# Side-chain replacements in a minibinder against a bacterial nucleotidyltransferase domain

The target is a bacterial protein containing a polymerase beta nucleotidyltransferase domain, and the sequence used here may cover only one of its domains.

Target sequence: MKYPTNITNLKDFLELFFKEKNKKVKIILFGSRARNSNTKHSDIDIAIISKEDISEEIVILKELLENSLLPQKVDIINFSKAPDSLKEEILKEGKVWIDLTK

Starting design, a 79-residue minibinder: PSPLELQDRAFALIDGFLTSPANFAAEVDAILDELAEQGVDVTEARRKHQEIVNVMIEERKIAFDLKDEIADRVEAALQ

This is the structural model for those sequences.
Amino acid sequence: MKYPTNITNLKDFLELFFKEKNKKVKIILFGSRARNSNTKHSDIDIAIISKEDISEEIVILKELLENSLLPQKVDIINFSKAPDSLKEEILKEGKVWIDLTK
Amino acid sequence: PSPLELQDRAFALIDGFLTSPANFAAEVDAILDELAEQGVDVTEARRKHQEIVNVMIEERKIAFDLKDEIADRVEAALQ
Repeated sequence: MKYPTNITNLKDFLELFFKEKNKKVKIILFGSRARNSNTKHSDIDIAIISKEDISEEIVILKELLENSLLPQKVDIINFSKAPDSLKEEILKEGKVWIDLTK
Repeated sequence: PSPLELQDRAFALIDGFLTSPANFAAEVDAILDELAEQGVDVTEARRKHQEIVNVMIEERKIAFDLKDEIADRVEAALQ
């Protein structure tokens, strides 16, 4: 897949990206999409959780999505580096969207 | 209408603008792939397709900047 063009193939793109990098991650939707208060045009807020260091992968991923035609902005949070208050928000309201840890 | 209502209307139009290029790019890519599988030389068509996709990527960046600028100015006016 060259790059994502909608939220459905964004999910597939993310799965393939981390599988190819051989990184075990969990990706959590949070924000308006987790609360079901979003529109189809709302930003896509995701937090990525891993026991591994994924800092380089997140930089690459942000660049790939910035240079795509995906209509929505994707906001990516590295969970391990997030402030504690944001971690609690993500865990409280977030929905597991992708789980590559199993 | 209020500034927030006008912002919402502008965002709806900009979001509509952002959706059409993604669909166009993906559908043309799929057709070019099928033509190539059938032995059609798609070299120049792929090059021209990439040219317009590059323009659309830049337009997307500007569209996001436009949304941010509108939001910033509305927020400032409501402060």

The site comprises the end of a target helix (L65 to N67), the loop that follows it (S68 to K73), and other loop residues including K2, T5 and H41. All structures and effects on binding described here are a prediction model's presumably sensible estimates, and none has been measured. Each variant is made from and compared with the working design, meaning the best one so far.

## The interface around the target's helix end

The first variant combines T19V in binder helix 1 with R60D in helix 2, and predicted binding is greatly reduced. Binder T19 only grazes target H41 and P71, whereas R60 hydrogen-bonds to the backbone of target L65, E66, S68 and L70 and lies against S68 and L69. The variant cannot be placed reliably on the target. Arginine suits the exposed carbonyls at a helix end, while aspartate is short, negative and unable to donate such bonds. R60D is therefore the likelier cause, though it is not isolated.

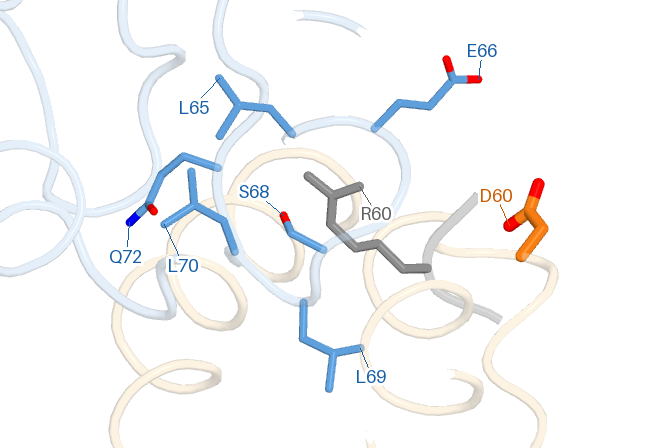
R60D overlaid on the working design's pose, with the old side chain gray, the new one orange, and target L65, E66, S68, L69, L70 and Q72 blue. Throughout, dashed lines are the polar contacts of just the one model drawn; the text follows the consensus of the predictions, so the two can differ.

E59M, in helix 2, leaves predicted binding essentially unchanged. Although the position adjoins binder R60, neither glutamate nor methionine keeps a contact with the target, which may be why removing the charge matters little. The replacement is not adopted.

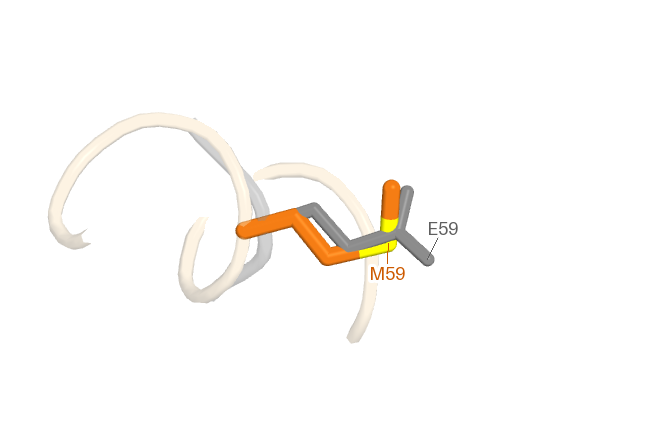
E59M, with no target residue near enough to be drawn.

Together, A25N and D29E in helix 1 give a large predicted loss. Binder A25 originally brushes target Y3 and L69, and D29 just reaches target K2; afterwards the binding mode is uncertain. Both side chains grow and might crowd the interface, but such light contacts do not explain the size of the loss.

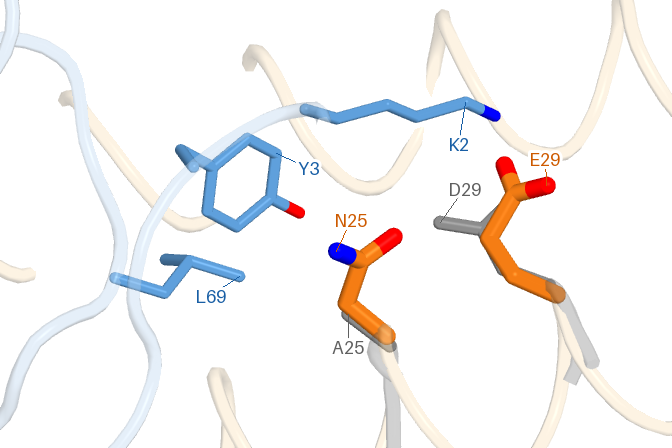
A25N and D29E overlaid on the working design's pose, beside target K2, Y3 and L69.

Pairing A22S in helix 1 with K61S in helix 2 is predicted to weaken binding sharply. Binder A22 nestles among target T5, L69 and P71, and K61 hydrogen-bonds to target N67. With serine at both positions, no dependable complex emerges. Either a hydroxyl in a largely nonpolar patch or the loss of lysine's reach could be responsible.

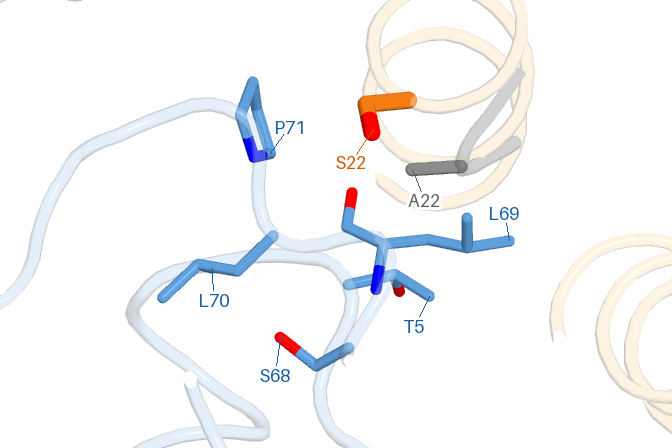
A22S with target T5, S68, L69, L70 and P71.

K61S alone brings a large predicted loss. The binder again lacks a well-defined placement, so this replacement is enough to reproduce the preceding result. Serine is probably too short to make the hydrogen bond to target N67, and it also removes a positive charge near target E66.

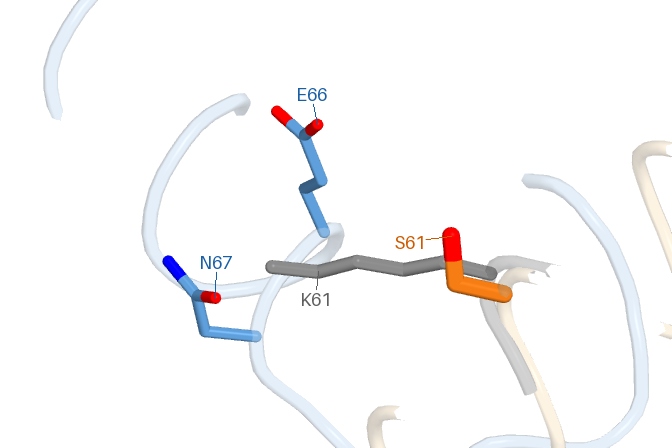
K61S overlaid on the working design's pose, beside target E66 and N67.

With A22S alone, predicted binding is about the same. Serine still rests against target L69 and P71, although the packing with T5 drops out. The position appears to tolerate a small polar side chain, which again points to K61S in the double variant. The starting sequence remains the working design.

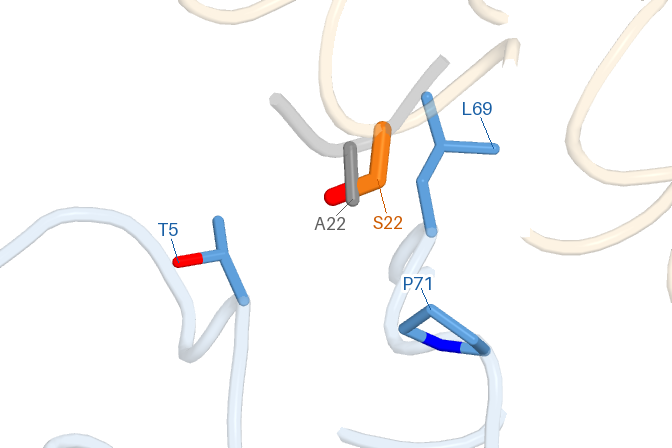
A22S with target T5, L69 and P71.

## The rim around target L69

V53A, in helix 2, makes no appreciable difference to predicted binding. Valine and alanine both only skim target Y3 and L69, so trimming the side chain presumably sacrifices little packing. Valine is retained.

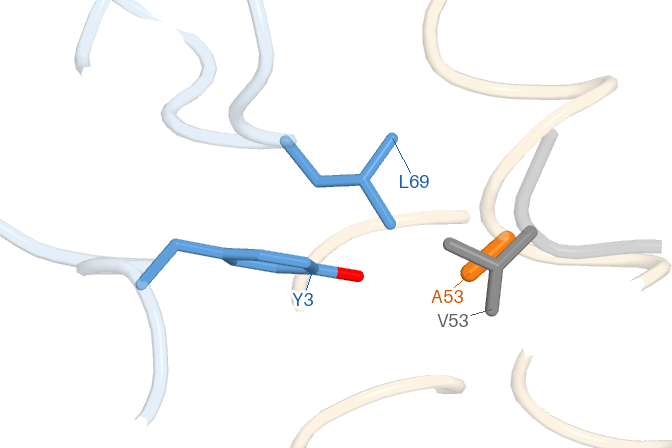
V53A with target Y3 and L69.

P21Q, in helix 1, produces a large predicted gain. The contacts do not account for it, since both residues make only glancing contact with target L69. Proline restricts the backbone and lacks the amide hydrogen used in helical bonding, so its removal may let the helix present binder L18 and A22 more favorably to the target loop. This variant becomes the working design.

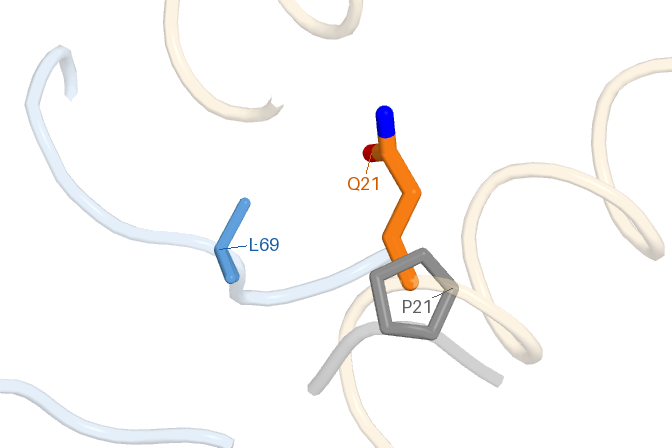
P21Q with target L69.

Predicted binding holds level with V53L. Leucine settles against target Y3, where valine only skims Y3 and L69, but the added packing brings no evident benefit. Taken with the alanine result, this suggests some freedom in the size of an aliphatic side chain here. The working design keeps valine.

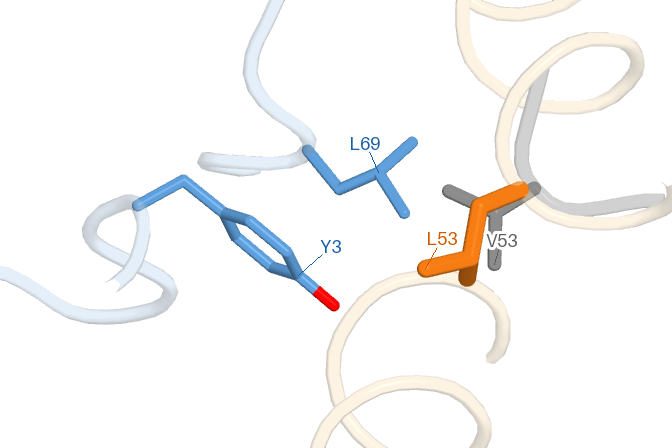
V53L with target Y3 and L69.

The helix 1 pair N23D and A25G is predicted to strengthen binding. Position 23 has no lasting target contact in either form, and position 25 continues to brush target L69. Elsewhere, binder V53 now packs against L69. Removing the alanine methyl group may let the surfaces sit closer, consistent with the loss in the variant carrying the larger asparagine, but a contribution from D23 cannot be excluded. Both replacements are carried forward.

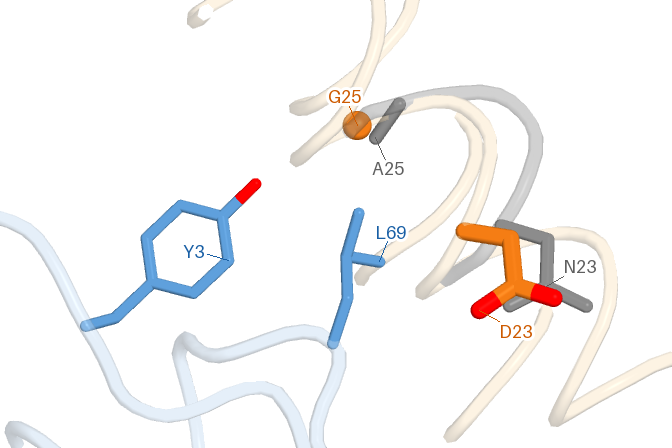
A25G and N23D with target Y3 and L69.

## The flanks at target T5 and K73

A26G in helix 1, combined with D68P in helix 2, greatly reduces predicted binding. In the working design, A26 lies against target T5 and D68 lightly touches target K73; the variant has no reliable bound arrangement. Glycine removes the methyl group that meets T5, and proline could distort helix 2 while removing a charge complementary to K73. Their effects cannot be separated.

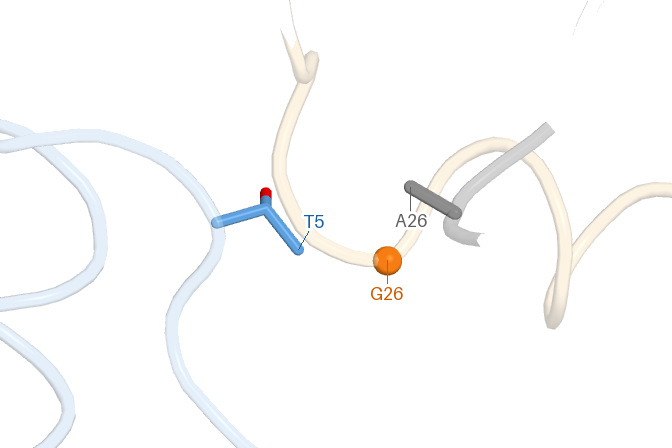
A26G overlaid on the working design's pose, beside target T5.

F64W and D68Y, both in helix 2, result in a predicted loss. Binder F64 lies across target P71, Q72 and K73. Tryptophan keeps the packing with Q72 and K73 but meets P71 through a hydrogen bond to its backbone, while Y68 bonds to target D43 in place of aspartate's faint contact with K73.

Other contacts shift as well. Binder D15 gains a hydrogen bond to target H41, and binder A22 and R60 gain packing with target T5 and L70, respectively. However, R60 loses its bond to the target Q72 backbone, and binder K61 its bond to target N67. The larger rings may displace helix 2 at a cost that the new contacts do not repay. Neither replacement is kept.

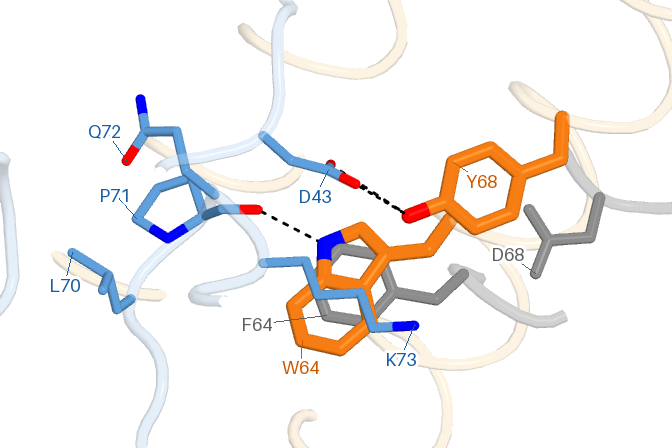
F64W and D68Y with target D43, L70, P71, Q72 and K73.

## Packing along target N67 to K73

With I57V and E59M in helix 2, predicted binding is improved. Valine preserves isoleucine's packing against target N67 and L69, position 59 still has no persistent contact, and binder A22 now meets target T5. The smaller valine may allow a closer fit. The neutral result for E59M alone points toward I57V, but it comes from an earlier background, so the attribution is tentative. Both enter the working design.

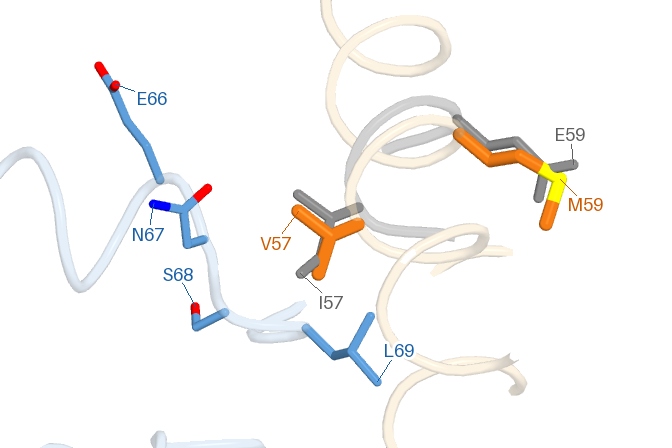
I57V and E59M with target E66, N67, S68 and L69.

A22G is predicted to weaken binding substantially. Alanine fits against target T5, L69 and P71, whereas glycine only grazes T5 and L69 and loses P71. Since serine is tolerated in the starting design, the position seems to need at least a small side chain to fill this space. Glycine may also loosen helix 1, and alanine stays.

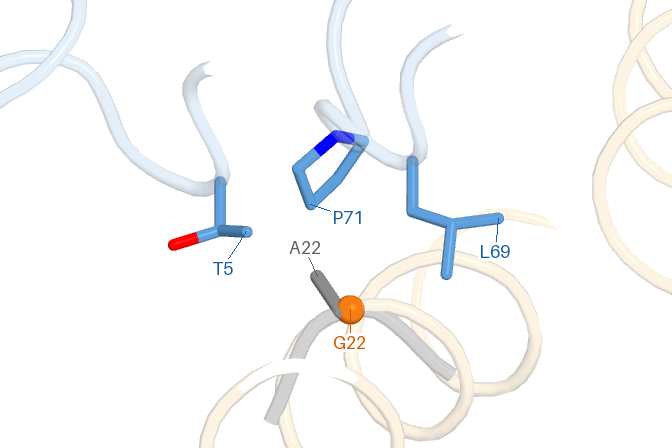
A22G with target T5, L69 and P71.

Q21M leaves predicted binding about where it is. Methionine, like glutamine, makes only marginal contact with target L69. That a polar and a nonpolar residue perform alike supports the inference that the earlier gain comes from removing proline. Glutamine is retained.

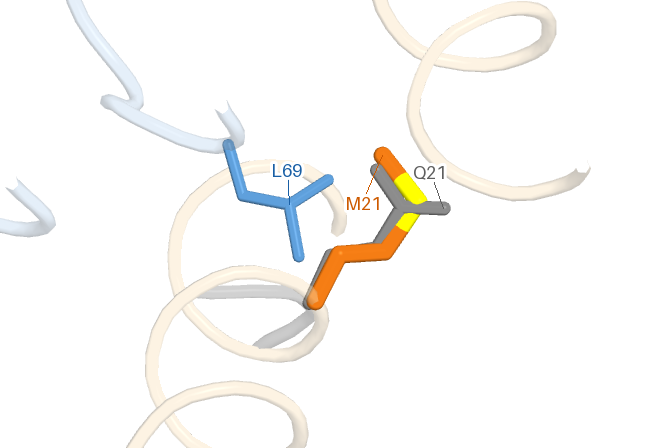
Q21M with target L69.

Combining V53F and F64D in helix 2 leads to a large predicted loss. F53 keeps valine's packing against target L69 and adds Y3, but D64 retains only K73 from the target P71 to K73 stretch that phenylalanine covers. Binder K61 gains packing with target E66, while binder A26 loses target T5, and R60 loses both its packing with target S68 and its bond to the Q72 backbone. Exchanging a broad ring for a small charged group is a plausible cause, although the bulk of F53 could also shift the binder.

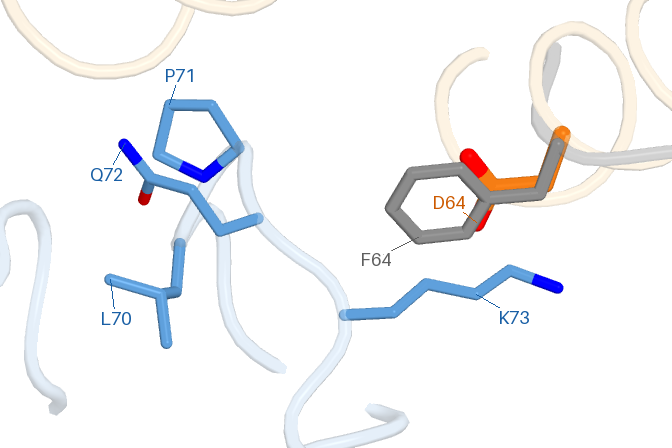
F64D with target L70, P71, Q72 and K73.

## The interface as a whole

The best design carries P21Q, N23D, A25G, I57V and E59M. Its predicted binding is greatly improved over the start, and its interface is modelled with confidence.

Final sequence: PSPLELQDRAFALIDGFLTSQADFGAEVDAILDELAEQGVDVTEARRKHQEIVNVMVEMRKIAFDLKDEIADRVEAALQ

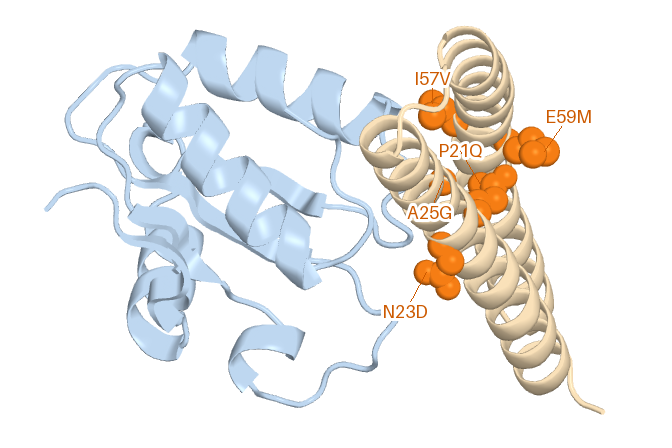
The final complex, with the target pale blue, the binder pale orange and the side chains that differ from the start as orange spheres.

The predictions favor a binder that surrounds target L69 and P71 with nonpolar side chains and hydrogen-bonds to the nearby backbone. Binder R60 supplies the long, positive donor, reaching the backbone of target E66, S68, L70 and Q72. Binder V53, M56 and V57 cover L69, L18 meets P71, and the ring of F64 spans P71 to K73. Small side chains suit the helix 1 face, where A22 fits among target T5, L69 and P71 and A26 meets T5. Acidic residues suit the edges: binder D29 and D33 form salt bridges with target K2, binder D68 forms one with target K73, and binder D15 rests against target H41.

The predictions also favor a helix-compatible residue such as glutamine or methionine at binder position 21, and lysine over serine at 61, although K61 is not among the final design's main contacts. They argue against proline at 21 and glycine at 22. Less certainly, because the evidence comes from paired replacements, they disfavor aspartate at 60 or 64, larger residues at 25 and 29, glycine at 26 with proline at 68, and tryptophan at 64 with tyrosine at 68.